Client: An exposed phenylalanine sits on a helix at this site on the target, a bacterial RidA family protein, and the binder is a nanobody.

Target: MSLKAPLTHPRQHIFSGSSYEEQAGYARAVVVKDQIFVSGTVGIDFKTGKLPESAKEQAEVALNTIESALVKADSGLQDVVRVRVFIPDPEDVASVSSVLKARLGFTRPANTTVCTALAVSGCLVEIEAEALRGSGIPNP

Starting nanobody: QVQLVESGGGLVQAGGSLRLSCAASGFTVLTWSMYWYRQAPGKEREWVAAIIANSDTTEYADSVKGRFTISRDNAKNTVYLQMNSLKPEDTAVYYCYVLYGGYYWGQGTQVTVSA

In silico complex, binder last:
Amino acid sequence: MSLKAPLTHPRQHIFSGSSYEEQAGYARAVVVKDQIFVSGTVGIDFKTGKLPESAKEQAEVALNTIESALVKADSGLQDVVRVRVFIPDPEDVASVSSVLKARLGFTRPANTTVCTALAVSGCLVEIEAEALRGSGIPNP
Amino acid sequence: QVQLVESGGGLVQAGGSLRLSCAASGFTVLTWSMYWYRQAPGKEREWVAAIIANSDTTEYADSVKGRFTISRDNAKNTVYLQMNSLKPEDTAVYYCYVLYGGYYWGQGTQVTVSA
Repeated sequence: MSLKAPLTHPRQHIFSGSSYEEQAGYARAVVVKDQIFVSGTVGIDFKTGKLPESAKEQAEVALNTIESALVKADSGLQDVVRVRVFIPDPEDVASVSSVLKARLGFTRPANTTVCTALAVSGCLVEIEAEALRGSGIPNP
Repeated sequence: QVQLVESGGGLVQAGGSLRLSCAASGFTVLTWSMYWYRQAPGKEREWVAAIIANSDTTEYADSVKGRFTISRDNAKNTVYLQMNSLKPEDTAVYYCYVLYGGYYWGQGTQVTVSA
């Protein structure tokens, strides 16, 4: 068996329509082979600009944006293996955690949740995710 | 109990149209993301389209973008896949899918597109 030169592993970049992706030079998600790295995502609906008032609703919107990015990478929320959750107000942790349980709890991703200020005014939650394509769906 | 039942498949000439239906029970199609996948003979199952939870946001595989449309009818608890400008390459068994406390697939509906 001979060794071959390393194959290139081109990146796929996925964008969500946020203008900050262009301005700050980042993608919503970066895909390399079967790994998908989803940027920290706030609860703004980037198609409409709407930001819901509650942390619970913002978490739902953030997860929808994350899911849309994963789907474009031939993946889905079932493939998420790690989340990091950033919440300014400790009183919002329980409601945000209930959303994470409903949307991700079946697959039991690794989780870090911390309380901290966020960079975007009015945002009450930011969610970062990592996925491995195909790790969450058994073959039928 | 969660169930998904696909229908609307059949034989159609290239350039034709079909509408697939996925009737769901045991959960509400509005509140969960719903997906269409397909599997051609000898190939792996591949994603086709998605409609995202609590929204009108839809996503499509590049191979079907502009030709296929996913939608839902909340009153009938049903998701549709409108397939236009069909090609022989679209021949496959089409599956409806949801992640709702588990992995739930329908039994599939055959679509055959003749040249």

How should I read the results?

Consultant: The structures are models, so every effect on binding is a prediction rather than a measurement. Numbering runs sequentially along each chain, without an antibody scheme. Each design edits the baseline, the best binder so far.

Client: What about Ala50→Pro in CDR2, with Gly101→Pro and Tyr103→Ile in CDR3?

Consultant: Ala50 rests on target Val71, and Gly101 grazes that phenylalanine, Phe106. Tyr103 lies against target Gln78, Phe106 and the Gly136–Pro138 loop, hydrogen bonding to Gly136's backbone. Predicted binding is sharply reduced, with no reliable pose. The prolines may strain the backbone, but no edit is isolated.

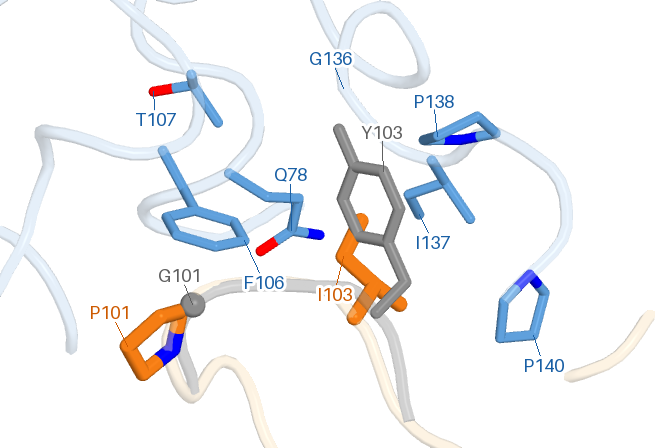
Tyr103→Ile and Gly101→Pro near target Gln78 and Phe106, with old side chains gray, new ones orange and target residues blue. Here and below, any dashes link polar atoms that lie close in one sampled model; the text follows the consensus of the predictions, so the two can differ.

Client: And Ile52→Tyr with Tyr103→Arg?

Consultant: Ile52, in CDR2, packs against the target helix at Asn64, Glu67 and Ser68, while Tyr103 reaches the Gly136 loop. This design ranks far lower in the prediction. It finds no dependable placement, so contacts cannot explain why.

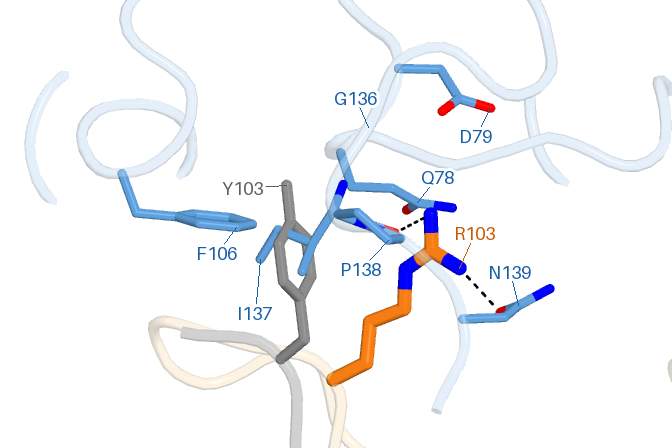
Tyr103→Arg near target Gln78, Phe106 and Gly136.

Client: How about Trp32→Lys, Gly102→Ile and Tyr103→His?

Consultant: Trp32, in CDR1, leans on target Ala102, Gly102 skims Phe106, and Tyr103 covers Gln78 and Phe106. The combination is predicted to be severely damaging, and its pose is uncertain. Losing aromatic bulk or glycine's flexibility could each contribute.

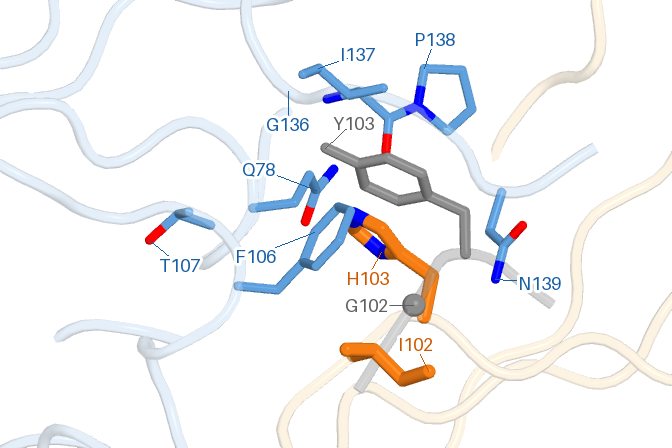
Tyr103→His and Gly102→Ile near target Gln78 and Phe106.

Client: What happens with Ala50→Lys and Gly102→Leu?

Consultant: These small residues sit against target Val71 and at the edge of Phe106, respectively. The design comes out far behind in the prediction, without a trustworthy pose. A long, charged lysine may suit the valine poorly, or leucine may distort CDR3.

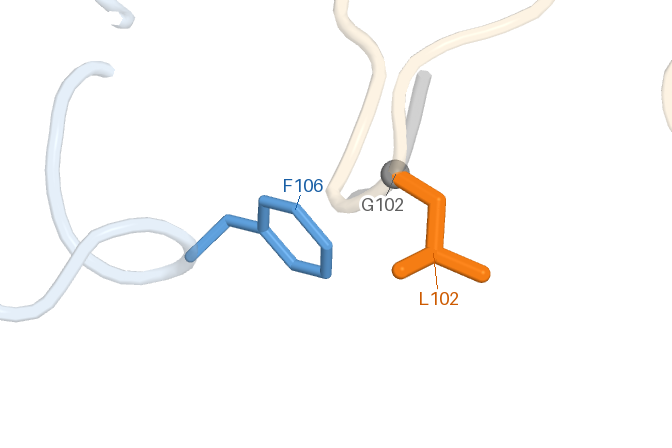
Gly102→Leu near target Phe106, overlaid on the baseline pose.

Client: Suppose Tyr35→Leu accompanies Ile52→Tyr?

Consultant: Tyr35, in CDR1, hydrogen bonds to target Glu67 and touches Val71; Ile52 meets Asn64, Glu67 and Ser68. Predicted binding is improved, and both edits enter the baseline. Leu35 keeps the Val71 contact without the hydrogen bond, and Tyr52 covers the same helix patch. Binder Glu59 gains a salt bridge to target Lys47, and binder Tyr97 a hydrogen bond to Gln78. Binder Ala50 and Glu59 leave Val71, and binder Arg45 leaves Pro140. Perhaps the smaller leucine lets the surfaces settle differently around the new ring.

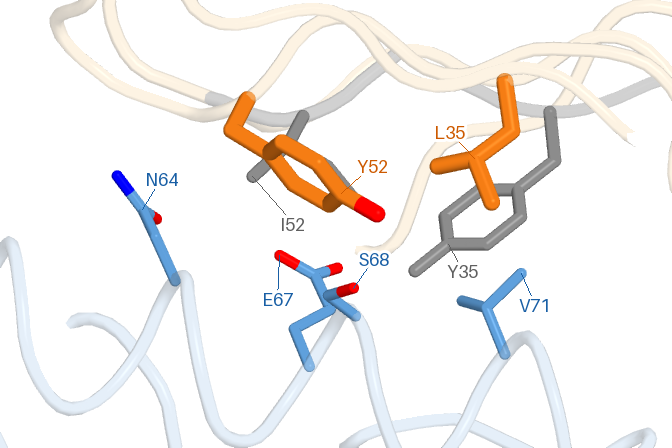
Ile52→Tyr and Tyr35→Leu against target Asn64, Glu67, Ser68 and Val71.

Client: What of Leu35→Ile with Thr58→Glu?

Consultant: Leu35 packs against target Val71, and Thr58, in CDR2, hydrogen bonds through its backbone to target Lys47. The pair ranks lower in the prediction. Ile35 only brushes Glu67 and Val71, Glu58 hardly reaches Lys47, and binder Glu59 loses its salt bridge there. Isoleucine's earlier branch may fit less well, and an extra acid near the lysine evidently does not guarantee pairing.

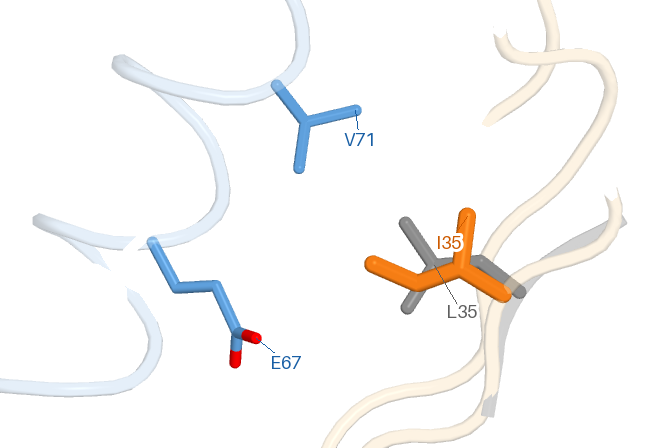
Leu35→Ile beside target Glu67 and Val71.

Client: And Gly101→Lys with Tyr103→Leu?

Consultant: Gly101 grazes target Phe106 and Pro140. Tyr103 now contacts Gln78, Phe106, Gly136 and Ile137, with hydrogen bonds to Ile137's backbone and from its own backbone to Asn139. This design comes out ahead in the prediction and becomes the baseline. Lys101 remains peripheral, while Leu103 keeps only the Gln78 packing and the Asn139 bond. The contacts do not explain the gain.

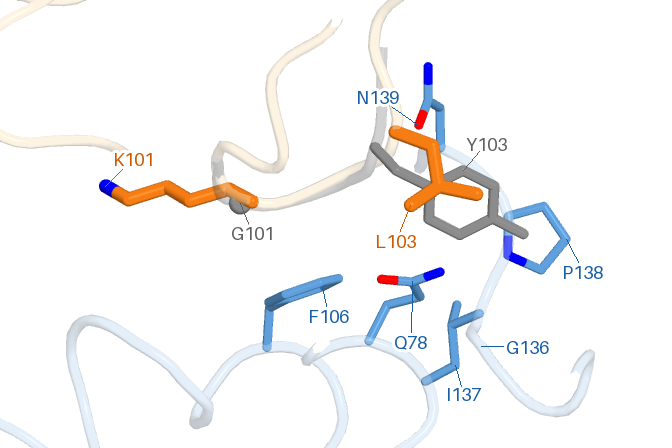
Tyr103→Leu and Gly101→Lys near target Gln78, Phe106 and Asn139.

Client: How do Ser55→Arg and Leu103→Ile fare?

Consultant: Ser55, in CDR2, just reaches target Asn64, and Leu103 holds Gln78 and Asn139. Predicted binding is greatly reduced. The nanobody adopts a different pose, with Arg55 forming a salt bridge to target Glu22 and Ile103 against target Ile44. Those contacts apparently cannot replace the original interface.

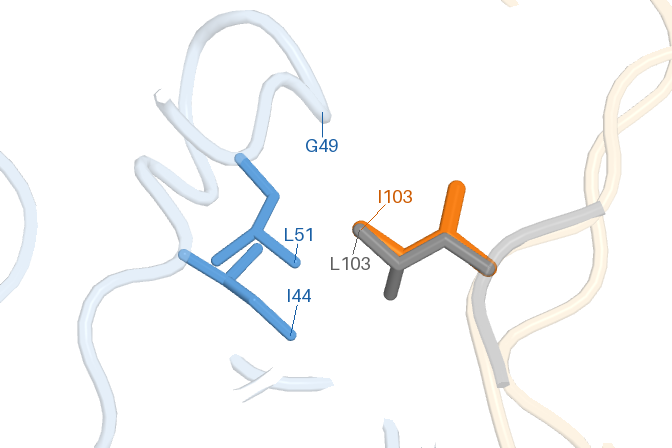
Leu103→Ile near target Ile44, Gly49 and Leu51, with the old binder overlaid on the new pose.

Client: What about Glu59→Met with Leu103→Ile?

Consultant: Glu59, in CDR2, forms salt bridges with target Lys47 and Lys72 and hydrogen bonds to Ser68; Leu103 sits on Gln78. The prediction puts this design far behind, with no credible pose. Methionine cannot pair with lysines, and isoleucine, branched close to the backbone, may disturb CDR3.

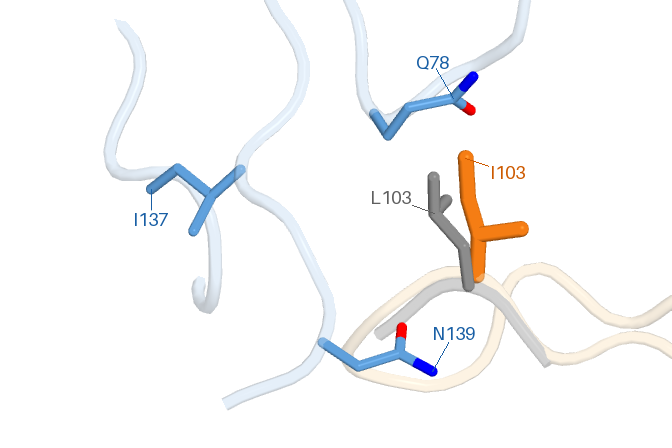
Leu103→Ile near target Gln78, Ile137 and Asn139, overlaid on the baseline pose.

Client: And Tyr52→Phe, Ser55→Gln and Leu103→Arg together?

Consultant: Tyr52 covers target Asn64, Glu67 and Ser68, Ser55 skims Asn64, and Leu103 meets Gln78 and Asn139. The set is predicted to be advantageous, and all three carry forward. Phe52 keeps the same packing, so the hydroxyl seems dispensable. Gln55 hydrogen bonds to target Asp45 and Asn64 and packs against Val61 and Asn64. Binder Arg103 retains leucine's contacts, adding Gly136 and a hydrogen bond to Ile137's backbone, though Glu59 loses its Ser68 bond. Longer polar side chains plausibly reach more partners. Arginine here also appeared in an earlier losing design, so its surroundings probably matter.

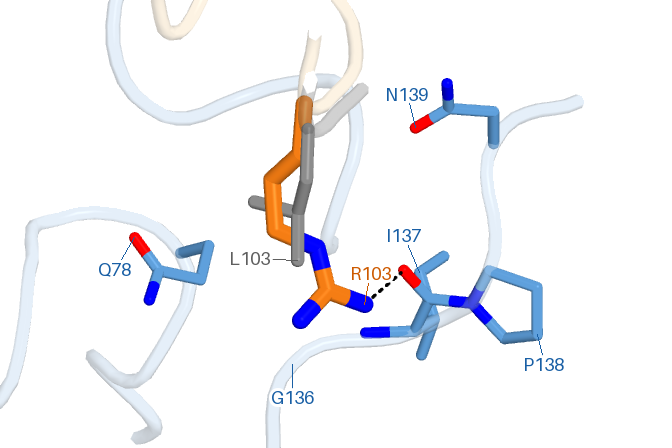
Leu103→Arg beside target Gln78, Gly136, Ile137 and Asn139.

Client: What follows from Ser33→Arg and Phe52→Tyr?

Consultant: Ser33, in CDR1, hydrogen bonds to Glu67 and the target's own Arg103; Phe52 lies on the Asn64–Ser68 patch. Predicted binding is heavily reduced, and no pose is convincing. Tyr52 served in earlier baselines, so suspicion falls on Arg33, which may be too bulky and repel the target's arginine.

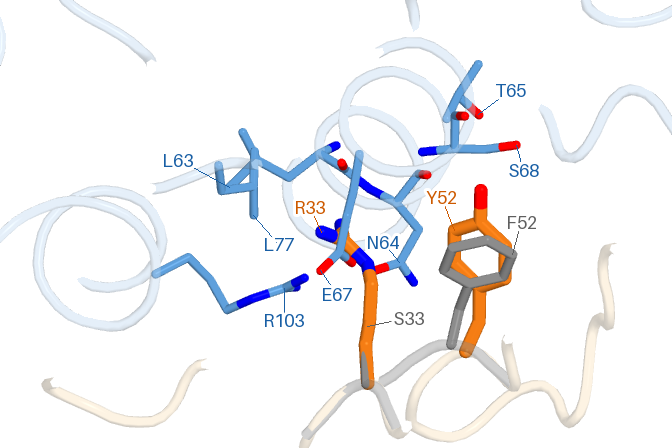
Ser33→Arg and Phe52→Tyr near target Asn64, Glu67 and Arg103, overlaid on the baseline pose.

Client: How about Glu59→Leu, Arg103→His and Tyr104→Phe?

Consultant: Glu59 pairs with target Lys47 and Lys72, binder Arg103 engages Gln78 and the Gly136–Asn139 loop, and Tyr104, in CDR3, brushes Asn139. The design comes out behind in the prediction. Leu59 packs against Ser68, Val71 and Lys72, but the salt bridges vanish. His103 keeps the hydrogen bonds and trades Gly136 for Phe106, while Phe104 still brushes Asn139. Binder Leu35 also leaves Val71, and Thr57 loses a bond to target Asp45. Lost charge pairing is a likely contributor.

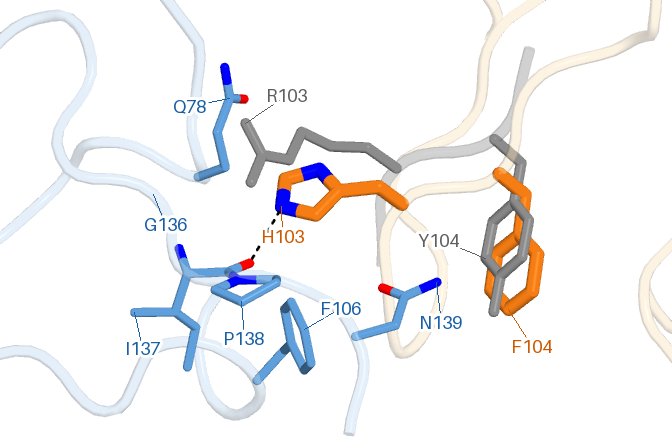
Arg103→His and Tyr104→Phe near target Gln78, Phe106 and Asn139.

Client: And Gln55→Trp, Leu99→Val and Lys101→Met?

Consultant: Gln55 bonds to target Asp45 and Asn64. In CDR3, Leu99 nestles against Leu77, Gln78 and Phe106, and Lys101 grazes Phe106 and Pro140. This design ranks lower in the prediction. Trp55 instead bonds to target Glu60 and touches Pro52, Glu57 and Val61. Met101 packs on Phe106, but the shorter Val99 reaches only Gln78. Binder Thr57 loses its Asp45 bond, and Glu59 its packing on Lys47. The new contacts probably fail to offset these losses.

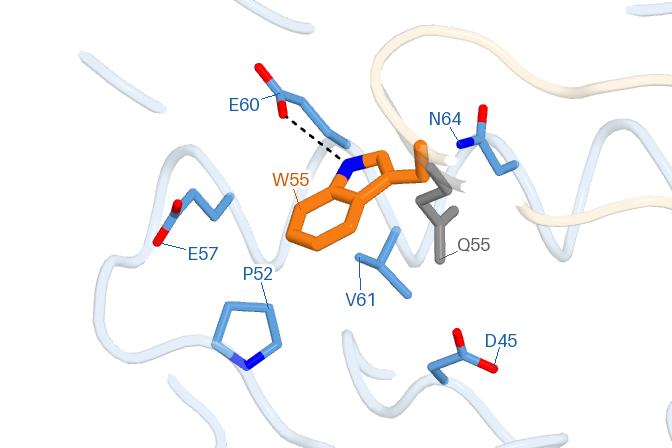
Gln55→Trp among target Asp45, Glu60, Val61 and Asn64.

Client: What about Ser33→Ala with Tyr104→Val?

Consultant: Ser33 bonds to target Glu67 and Arg103, while Tyr104 lightly touches Asn139. The pair is predicted to be very damaging. Ala33 scarcely meets Glu67, and Val104 has no lasting contact. Removing the serine hydroxyl probably matters, although the tyrosine may also support CDR3's shape.

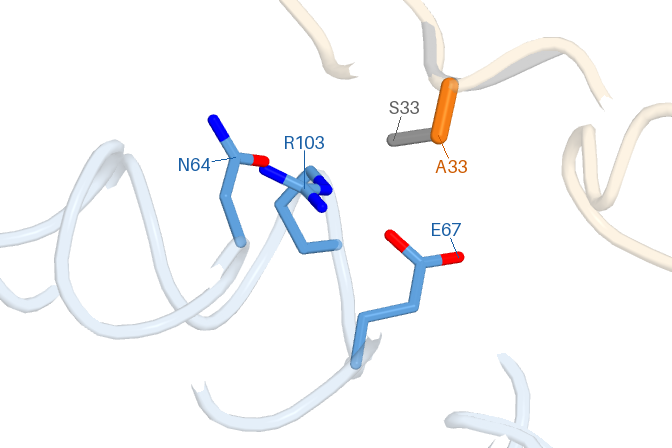
Ser33→Ala near target Asn64, Glu67 and Arg103.

Client: And Gly102→Leu with Tyr104→Gly?

Consultant: Both old residues skim target Asn139, and Gly102 also skims Phe106. Predicted binding is much reduced. Neither replacement keeps a steady contact. Between them, binder Arg103 loses its Gln78 packing and Asn139 bond, although framework Trp105 gains contact with target Pro140. The flanking residues may set the loop shape that positions the arginine.

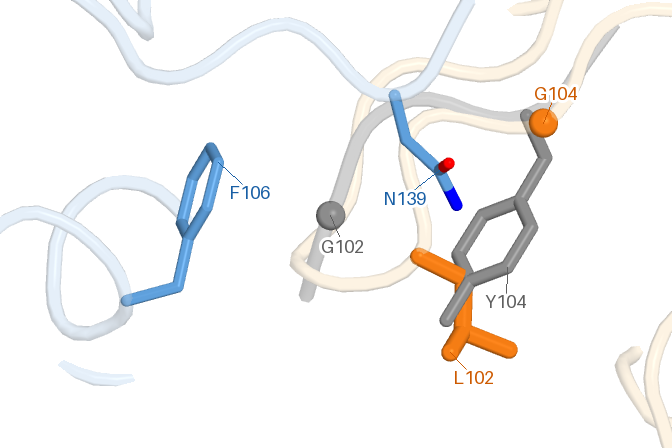
Gly102→Leu and Tyr104→Gly near target Phe106 and Asn139.

Client: What do Ala53→Thr and Gly102→Ala do?

Consultant: Ala53, in CDR2, hydrogen bonds through its backbone to target Asn64, and Gly102 lies at the fringe of Phe106 and Asn139. The design ranks far lower in the prediction. Thr53 keeps the bond and Ala102 stays peripheral, but binder Ser33 loses its bond to target Arg103. Slight crowding or a stiffer CDR3 might be responsible; the contacts only partly explain so large a drop.

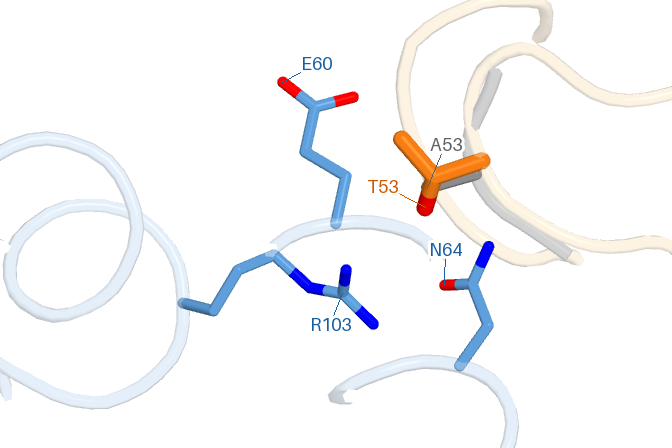
Ala53→Thr near target Glu60, Asn64 and Arg103.

Client: Which design is best overall?

Consultant: The baseline carrying Tyr35→Leu, Ile52→Phe, Ser55→Gln, Gly101→Lys and Tyr103→Arg. Its predicted binding is greatly improved over the start, and its interface is modelled with confidence.

Final nanobody: QVQLVESGGGLVQAGGSLRLSCAASGFTVLTWSMLWYRQAPGKEREWVAAIFANQDTTEYADSVKGRFTISRDNAKNTVYLQMNSLKPEDTAVYYCYVLYKGRYWGQGTQVTVSA

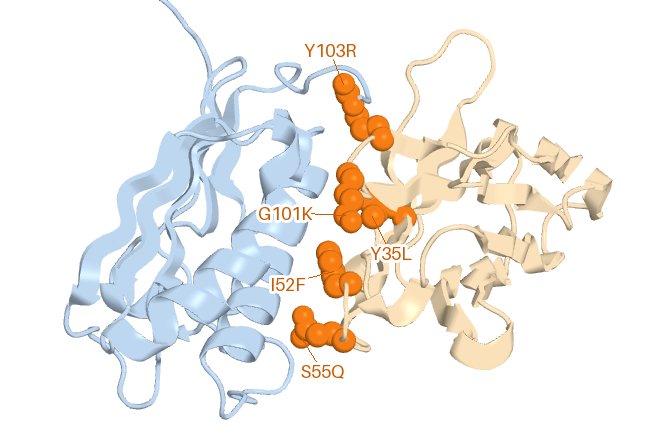
The whole final complex, with the target pale blue, the binder pale orange and side chains that differ from the start as orange spheres.

Client: So what does this target want from a binder?

Consultant: The edits came in groups, so individual preferences are inferences. Along the target's Asn64–Lys72 helix, the predictions favor a small hydroxyl at binder position 33 for Glu67 and nearby target Arg103, leucine at 35 for Val71, and an aromatic ring at 52. They favor glutamine at 55 for Asp45 and Asn64, and glutamate at 59 between Lys47 and Lys72. In CDR3, they favor leucine at 99 against Leu77, Gln78 and Phe106, and, in this setting, arginine at 103 reaching the Gly136–Asn139 loop.

They weigh against removing the charge at 59, shortening Leu99, or placing isoleucine at 35 or 103. They also favor leaving Ala50, Ala53, Gly102 and Tyr104 alone: despite their modest side-chain contacts, every design that changes one comes out behind in the prediction.